# Editing a minibinder against a MafI family immunity protein

The target is a MafI family immunity protein from *Actinacidiphila bryophytorum*: MRKMFEFLRRGDRLAARDRVARRLREANELLAPEHGYGAVAVDTYLVHYRLGEAFDCLVEISGDEEPPRFWSLLGDSLADLTAFPALGVPKAGNAEECRRRRHLSEG

The starting design is a 91-residue minibinder: DDDDDDDDDEIEEYDEHDPKYNKAVDRLLKLLRKIVLKMAKDKNISKEERKKYKEKIKKIILKLKELPKEHHGEPYNEKYIEKWKKRFEEN

The predicted pose of the binder on its target:
Amino acid sequence: MRKMFEFLRRGDRLAARDRVARRLREANELLAPEHGYGAVAVDTYLVHYRLGEAFDCLVEISGDEEPPRFWSLLGDSLADLTAFPALGVPKAGNAEECRRRRHLSEG
Amino acid sequence: DDDDDDDDDEIEEYDEHDPKYNKAVDRLLKLLRKIVLKMAKDKNISKEERKKYKEKIKKIILKLKELPKEHHGEPYNEKYIEKWKKRFEEN
Repeated sequence: MRKMFEFLRRGDRLAARDRVARRLREANELLAPEHGYGAVAVDTYLVHYRLGEAFDCLVEISGDEEPPRFWSLLGDSLADLTAFPALGVPKAGNAEECRRRRHLSEG
Repeated sequence: DDDDDDDDDEIEEYDEHDPKYNKAVDRLLKLLRKIVLKMAKDKNISKEERKKYKEKIKKIILKLKELPKEHHGEPYNEKYIEKWKKRFEEN
């Protein structure tokens, strides 16, 4: 019984990990070209599955030019990172900024 | 207290990474992050400082690539390096 719940919990976490990695990689490709060195750092974090740190880098590197899709991808990723803290916990300030920017970009 | 995680959560049961490798990666990634955030946030960064940071980033990536790897799934393959070079040269 406990083995089955552990397998199911592991599977949900792995699915969330893969979702977040995919979304953050897409967001990284939307960064403006002048952030190229930041995008390299994000990509490096992603290949090591340091998802909270990749999220933080994306927020902190971003400027005012990011399209609404960028913030939508980060917001969806934030939901998964909040549900599965073992994947990496974003800094509270970056999470708040992401929510603010997503709301503004959709308005 | 010093609950430095050994990256031993259950999802890595089959991923037989050396703990020493994981710690070295973690150190290098933290250095990388500091540099890129400095470059992104410091509007007063000179062309010379920017060039120095570019070289530091390059060294960090090379060190990550040169770390001993004892499993398949090498993350620093040709596709990664080519993507990295393209973005690096555009900035």

The site is mostly helical. Binder helix 1 lies along target Tyr37, Ala41, Thr44 and Tyr45, near the target's acidic Asp56 and Glu60. Helix 3 meets target Asn28, Val40 and Asp43. Below, residues belong to the binder unless marked as the target's.

All structures and outcomes here are computed, so they are plausible guesses rather than measurements. Each step edits the incumbent, the best design so far, and is compared with it.

## Step 1: Ala40 to Asn

Asparagine goes in place of Ala40, which rests against target Ile61 from helix 1. Predicted stability is about the same, and the incumbent stays. Asparagine keeps that contact and hydrogen-bonds to target His35, a gain perhaps offset by stripping water from its amide.

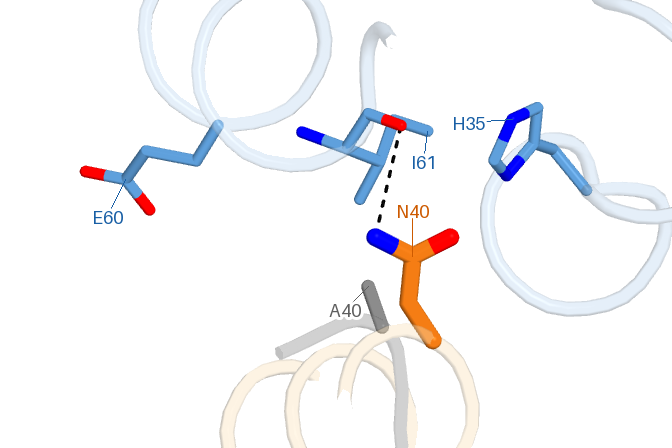
Asparagine (orange) in place of Ala40 (gray), with target His35, Glu60 and Ile61 (blue). Only one of the repeated predictions is pictured each time, with dashes for its possible hydrogen bonds; a bond that most other predictions lack is treated as absent in the text.

## Step 2: Val36 to Leu, Lys41 to Gln, Lys54 to Arg

This step puts leucine in place of Val36, glutamine in place of Lys41 and arginine in place of Lys54. On helix 1, Val36 touches target Tyr37, Gly38 and Ala41, and Lys41 touches target Glu60; Lys54 has no steady partner. The edits are predicted to destabilize the complex and are dropped. No reliable arrangement emerges; leucine may crowd valine's snug space, though the edits cannot be separated.

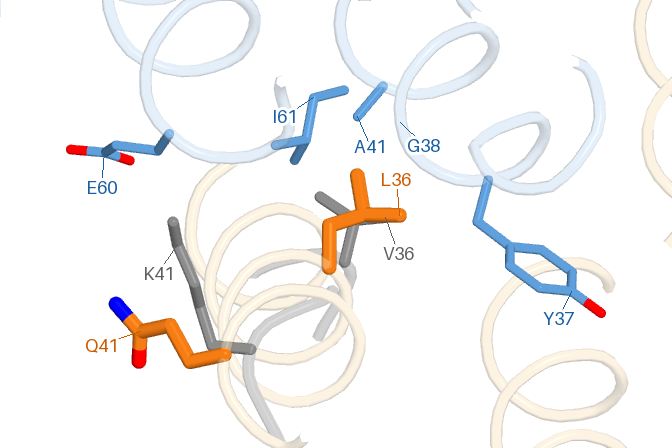
Leucine in place of Val36 and glutamine in place of Lys41, with target Tyr37, Gly38, Ala41 and Glu60.

## Step 3: Ile11 to Asp

Aspartate goes in place of Ile11, a loop residue grazing target Arg10. The prediction hardly moves, so the incumbent stands. Despite its complementary charge, aspartate finds no lasting contact.

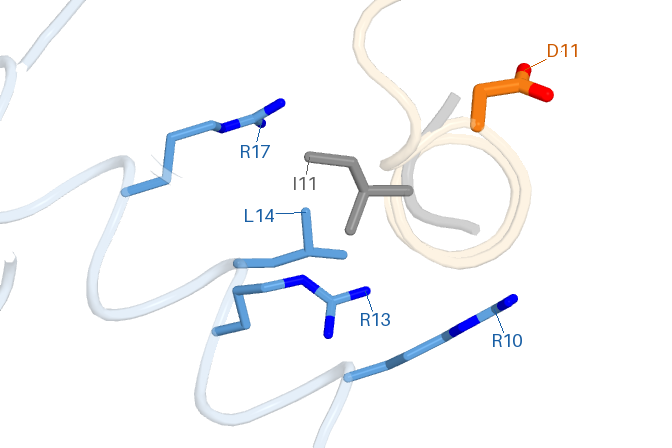
Aspartate in place of Ile11, with target Arg10, Arg13 and Arg17.

## Step 4: Glu12 to Phe, Asp15 to Met, Phe88 to Val

The edits are phenylalanine in place of Glu12, methionine in place of Asp15 and valine in place of Phe88. Only Phe88, on helix 3, has a steady partner, target Tyr37. Together they are predicted to stabilize the complex, giving a new incumbent. Val88 meets target Val40 and Trp84 gains target Asp43, while both loop positions remain unengaged. Helix 3 may sit better, but no edit is isolated.

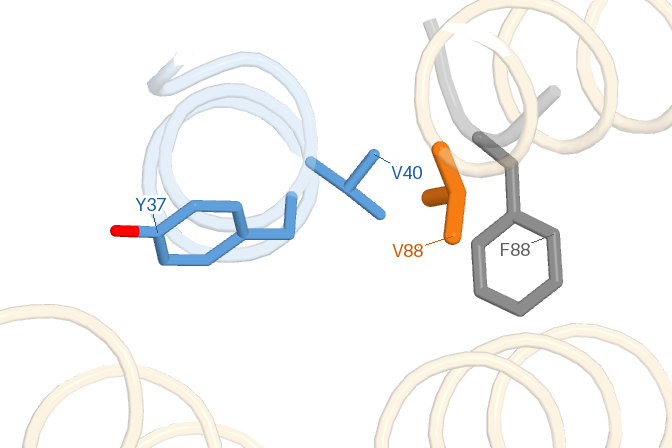
Valine in place of Phe88, with target Tyr37 and Val40.

## Step 5: Tyr80 to Ser

Serine goes in place of Tyr80, a helix 3 residue that hydrogen-bonds to target Asp43 and Thr44 and leans on target Val47. This is predicted to destabilize the complex severely, and tyrosine stays. The binder cannot be placed with confidence. Serine retains a hydroxyl but probably lacks the ring's reach and packing surface.

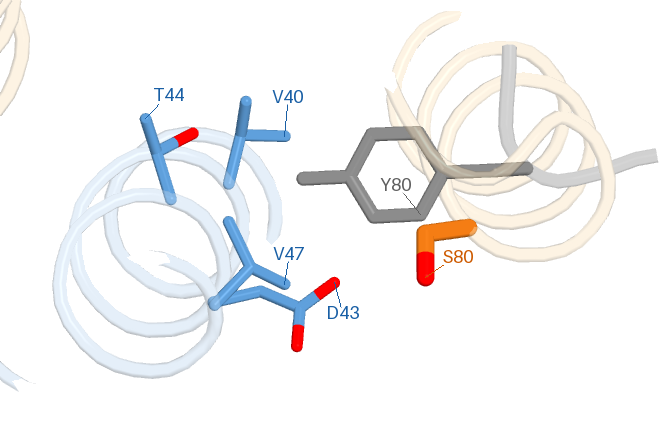
Serine in place of Tyr80, with target Asp43, Thr44 and Val47.

## Step 6: Asp2 to Trp, Arg33 to Asp, Trp84 to Gly

Tryptophan goes in place of the unengaged Asp2, aspartate in place of Arg33 and glycine in place of Trp84. Arg33 touches target Tyr45 and pairs with target Glu60; Trp84 covers target Ala39, Val40 and Asp43. The set is predicted to destabilize the complex and is discarded. The binder shifts, Asp33 lies near the like-charged target Glu60, and Gly84 holds nothing. Repulsion, lost packing or a looser helix 3 could each contribute.

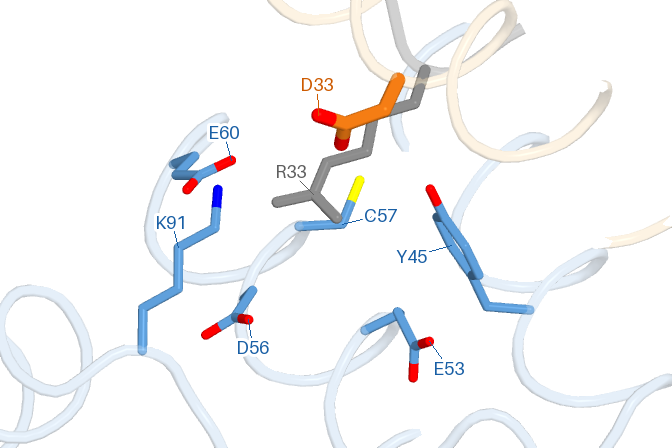
Aspartate in place of Arg33, with target Tyr45, Asp56 and Glu60.

## Step 7: Asp8 to Glu, Leu32 to Arg, Leu64 to Tyr

Here glutamate goes in place of the unengaged Asp8, arginine in place of Leu32 and tyrosine in place of Leu64. Leu32 sits against target Ala41, and Leu64 brushes target Thr44. A large destabilization is predicted, so none is kept. No dependable binding geometry results; forcing a charge or a bulky ring into nonpolar packing is a plausible cause.

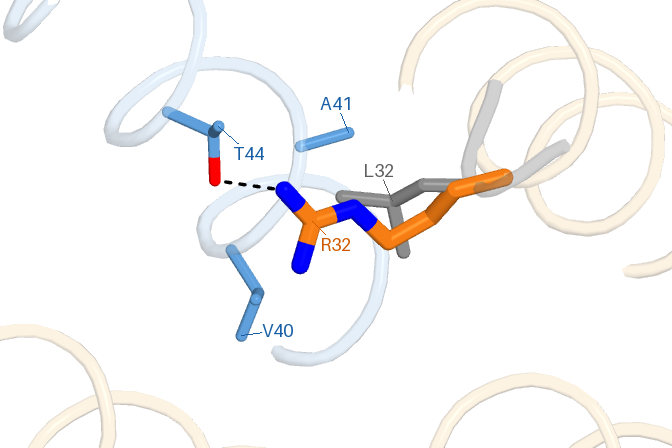
Arginine in place of Leu32, with target Val40, Ala41 and Thr44.

## Step 8: Asn91 to Asp

Aspartate goes in place of Asn91, the terminal residue, which touches target Glu34. The edit is predicted to stabilize the complex and is carried forward. Asp91 only skims target Pro33 and Glu34, which does not explain the gain. The effect may be indirect: Arg33 gains a salt bridge to target Asp56, and Ile57 meets target Tyr37.

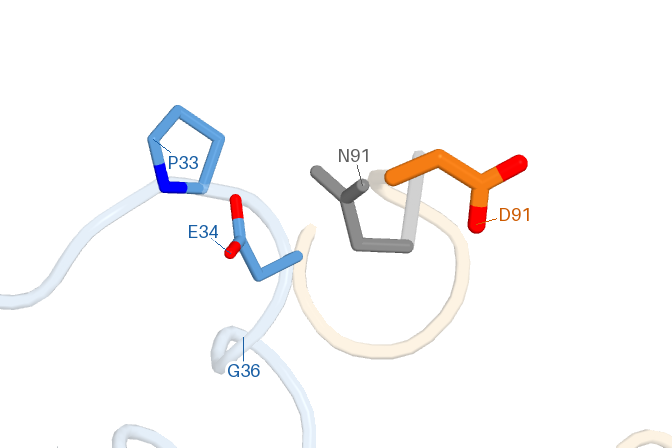
Aspartate in place of Asn91, with target Pro33 and Glu34.

## Step 9: Arg87 to Ala

Alanine goes in place of Arg87 on helix 3. The arginine hydrogen-bonds to the backbone of target Asn28, pairs with target Glu29 and lies across target Gly36 and Val40. The change is predicted to destabilize the complex greatly and is rejected. Of those partners, alanine keeps only Gly36, and the binder moves, suggesting that arginine anchors it.

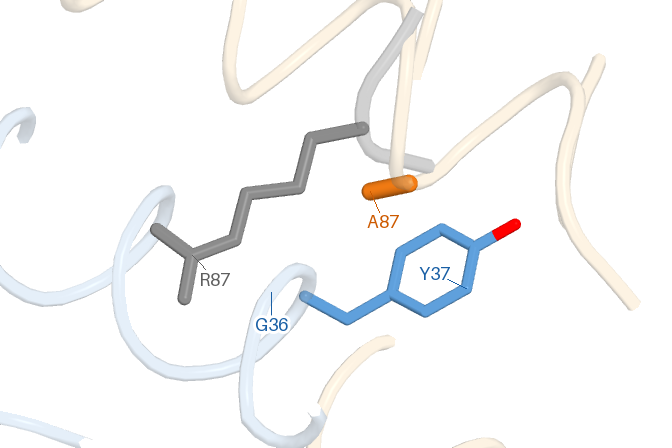
Alanine in place of Arg87, with target Gly36 and Tyr37 and the old binder overlaid on the new pose.

## Step 10: Asn22 to Val, Leu29 to Ser, Arg33 to Glu

Helix 1 receives valine in place of Asn22, serine in place of Leu29 and glutamate in place of Arg33. Asn22 grazes target Arg50, and Leu29 contacts target Tyr45, His48 and Arg50. Arg33 touches target Tyr45 and bridges to target Asp56 and Glu60, but lies near positive target Lys91.

The combination is predicted to stabilize the complex and becomes the incumbent. As the binder resettles, Glu33 hydrogen-bonds to target Tyr45 and touches target Cys57, Ser29 stays against that tyrosine, and Val22 is unengaged. Lys41 now pairs with target Glu60. The new fit and relief from the target lysine may outweigh the lost bridges, though credit belongs to the set.

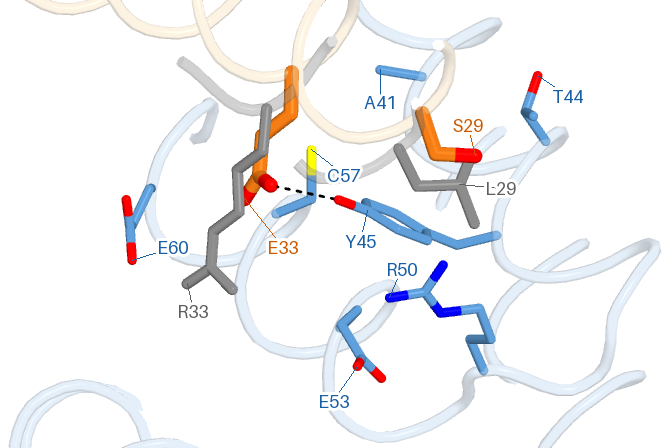
Glutamate in place of Arg33 and serine in place of Leu29, with target Tyr45, Arg50, Cys57 and Glu60.

## Step 11: Asn77 to Leu

Leucine goes in place of Asn77, a loop residue without a steady target partner. It is predicted to destabilize the complex sharply and is dropped. No convincing placement emerges, and contacts offer no explanation. Asparagine might shape the loop leading into helix 3.

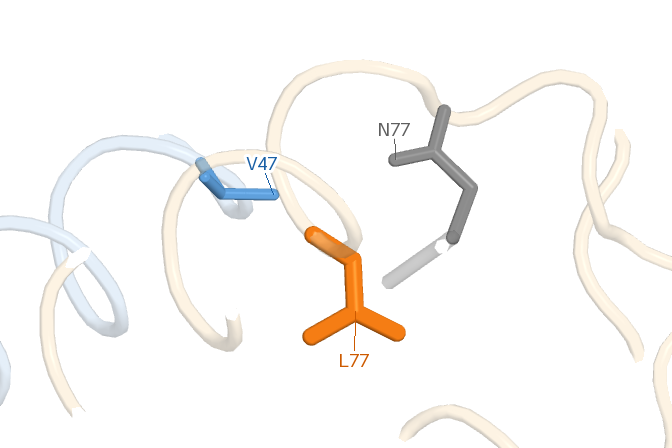
Leucine in place of Asn77, overlaid on the earlier design's pose, with target Val47.

## Step 12: Asp8 to Glu

Glutamate goes in place of Asp8, currently salt-bridged to target Arg17. Predicted stability is essentially unchanged, and aspartate stays. The bridge disappears, suggesting that this loop pairing contributes little.

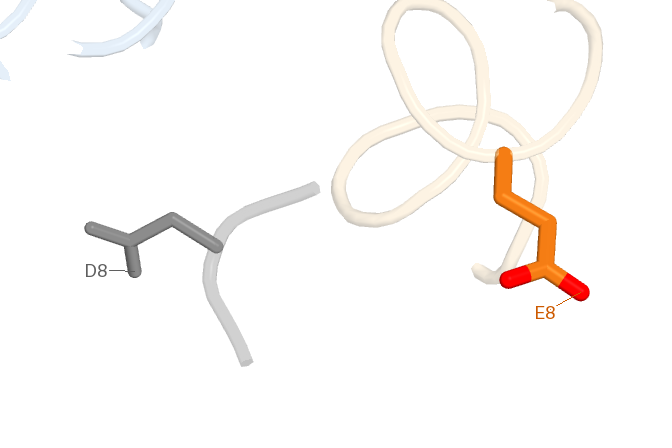
Glutamate in place of Asp8, with the old binder overlaid on the new pose and no target residue close enough to draw.

## Step 13: Ala40 to Leu

Leucine goes in place of Ala40, whose backbone now hydrogen-bonds to target Tyr37. The predicted destabilization is large, and alanine remains. Leucine contacts target Ile61 instead, while Lys41 loses its bridge to target Glu60 and Arg87 its bond to target Asn28. Since asparagine was tolerated earlier, leucine's particular shape and nonpolar bulk may be the problem.

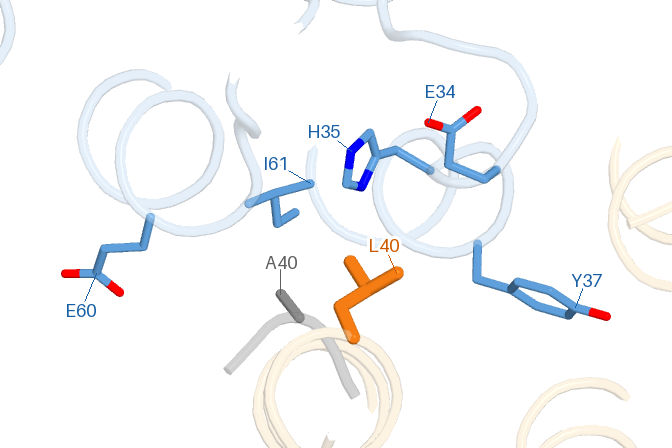
Leucine in place of Ala40, with target Tyr37, Glu60 and Ile61.

## Step 14: Arg87 to Gln

Glutamine goes in place of Arg87, which bonds to the target's Asn28 backbone and touches target Gly36 and Ala39. This is predicted to destabilize the complex strongly, so arginine stays. Glutamine meets only target Val40, and Tyr80 loses its bonds to target Asp43 and Thr44. Polarity alone apparently cannot replace arginine's length and charged tip.

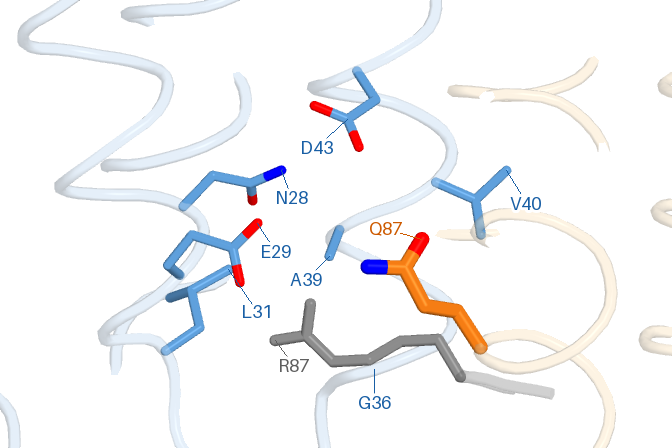
Glutamine in place of Arg87, with target Asn28, Gly36, Ala39 and Val40.

## Step 15: Leu64 to Met

Methionine goes in place of Leu64, which meets target Thr44 from helix 2. The edit is predicted to stabilize the complex and joins the incumbent. Methionine keeps the same partner while some contacts elsewhere lapse, so contacts do not explain the gain. Its flexible, unbranched chain may fit more easily.

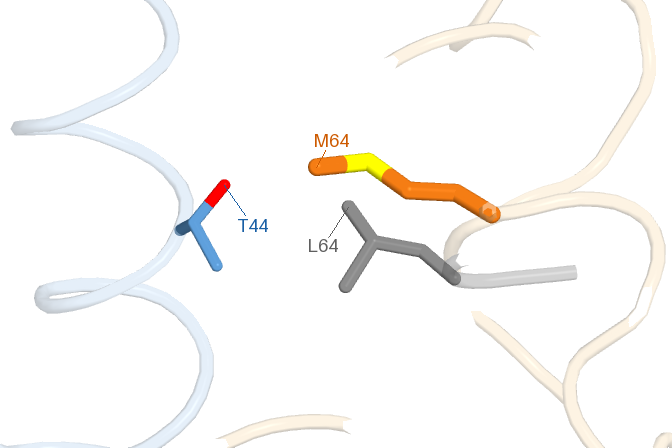
Methionine in place of Leu64, with target Thr44.

## Step 16: Asp8 to Glu, Glu33 to Arg, Tyr80 to Ser

This step puts glutamate in place of the now unengaged Asp8, arginine in place of Glu33 and serine in place of Tyr80. Glu33 contacts target Tyr45 and Cys57; Tyr80 bonds to and rests on target Asp43. The set is predicted to destabilize the complex heavily and is discarded. In a shifted binder, Arg33 regains target Asp56 and Glu60, while Ser80 keeps the hydrogen bond without the packing. Step 5 makes the missing ring a likely contributor.

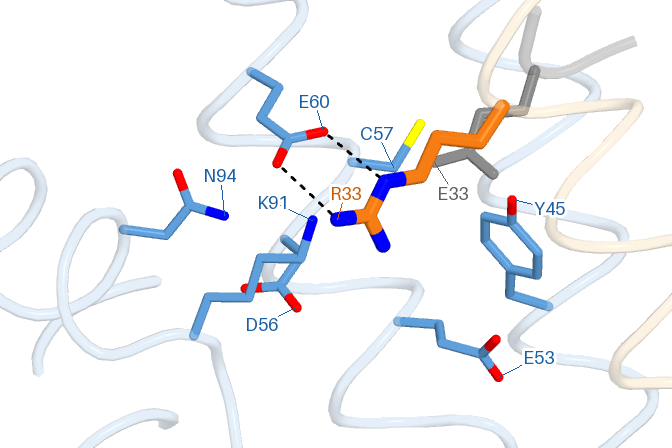
Arginine in place of Glu33, with target Tyr45, Asp56, Glu60 and Lys91.

## Step 17: Lys30 to Tyr, Tyr80 to Arg, Arg87 to Ala

Tyrosine goes in place of Lys30, arginine in place of Tyr80 and alanine in place of Arg87. Lys30 lies near like-charged target Arg50; the others bond to target Asp43 and Asn28, respectively. The complex is predicted to be far less stable, and the incumbent holds. The binder shifts, Tyr30 skims target Tyr45, and Arg80 pairs with target Asp43. Ala87 makes only glancing contacts, a probable cause given step 9.

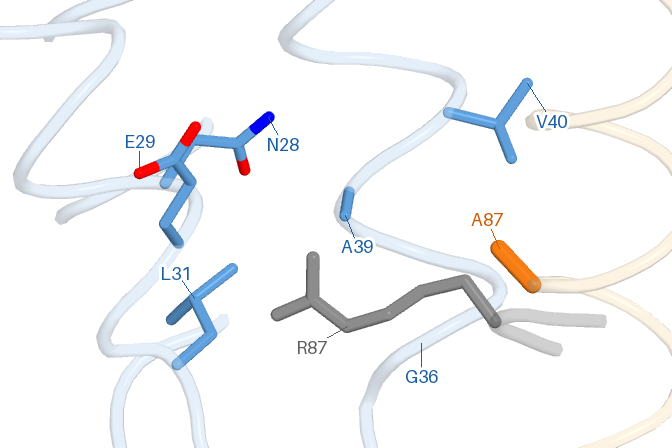
Alanine in place of Arg87, with target Asn28, Gly36 and Ala39.

## Step 18: Ile11 to Leu, Ala40 to Leu, Arg50 to Lys

Leucine goes in place of both Ile11 and Ala40, and lysine in place of the binder's Arg50. Ile11 brushes target Arg13, Ala40 bonds to target Tyr37, and Arg50 bonds to the target's Glu34 backbone. These edits are predicted to destabilize the complex greatly and are dropped. Leu11 is unengaged, Leu40 meets target His35 and Ile61, and Lys50 meets target Tyr37. Arg87 loses target Asn28 as in step 13, casting suspicion on Leu40.

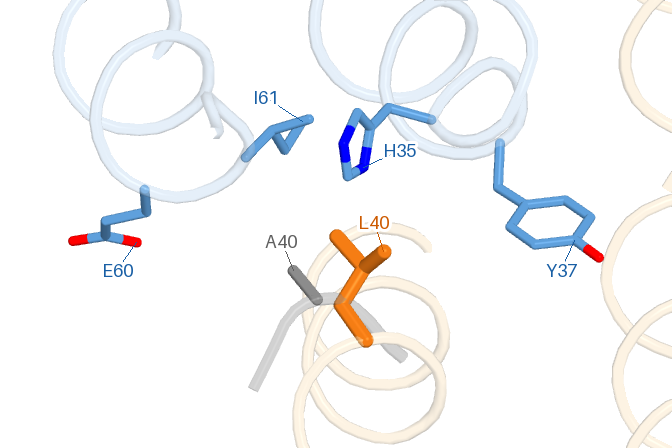
Leucine in place of Ala40, with target His35, Tyr37 and Ile61.

## Step 19: Asp8 to Pro, Glu33 to Ala, Tyr80 to Trp

Proline goes in place of the unengaged Asp8, alanine in place of Glu33 and tryptophan in place of Tyr80. Glu33 bonds to target Tyr45, and Tyr80 to target Asp43. Predicted stability is about level, leaving the incumbent in place. Pro8 touches target Arg13 and Ala86, and Ala33 still meets target Tyr45. Trp80 bonds to target Asp43 and covers target Val40 and Thr44, so it may reproduce tyrosine's role, though offsetting effects are possible.

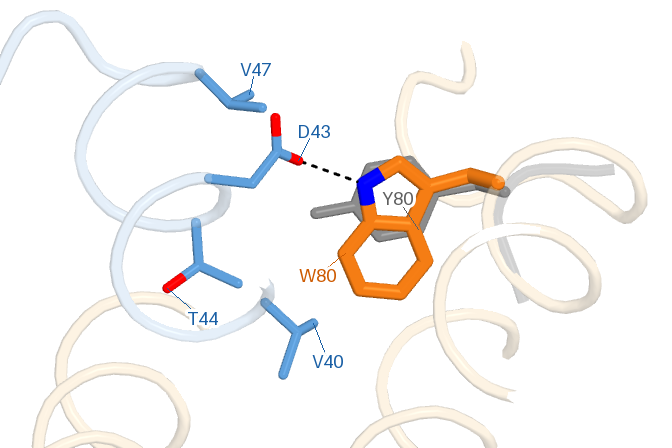
Tryptophan in place of Tyr80, with target Val40, Asp43 and Thr44.

## The resulting design

The best design is the incumbent from step 15: DDDDDDDDDEIFEYMEHDPKYVKAVDRLSKLLEKIVLKMAKDKNISKEERKKYKEKIKKIILKMKELPKEHHGEPYNEKYIEKWKKRVEED

It carries Phe12, Met15, Val22, Ser29, Glu33, Met64, Val88 and Asp91, and is predicted to form a far more stable complex than the start, with a confidently modelled interface.

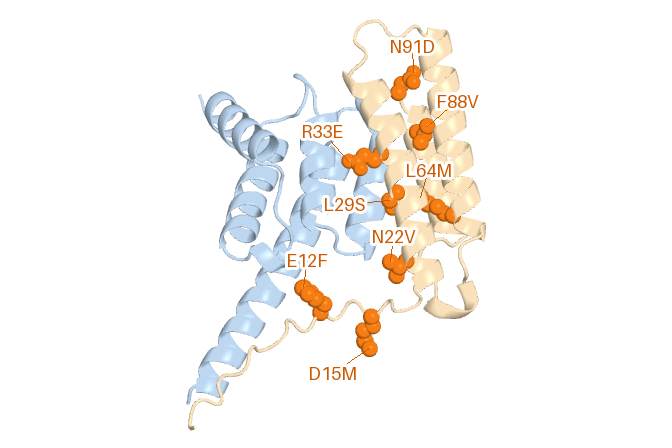
The final complex, with the target pale blue, the binder pale orange and side chains that differ from the start as orange spheres.

## What this target wants

On helix 3, the predictions favor arginine at 87, reaching the target's Asn28 backbone, and a hydrogen-bonding aromatic at 80, beside target Asp43. Tryptophan at 84 and valine at 88 appear to suit the surface around target Val40, though neither is tested alone. On helix 2, methionine at 64 is favored over leucine against target Thr44, and at the terminus aspartate is favored over asparagine.

Along helix 1, the favored design keeps nonpolar Leu32 and Val36 against the target stretch from Tyr37 to Ala41, with Ser29 and Glu33 at target Tyr45. That evidence comes from combined edits, and position 33 seems not to need a salt bridge.

The predictions argue against shortening Arg87, serine at 80, and leucine at 40 or 77. Contacts from loop positions 8 and 11 seem dispensable, yet Asn77 shows that a residue with no steady target contact can still matter greatly to predicted stability.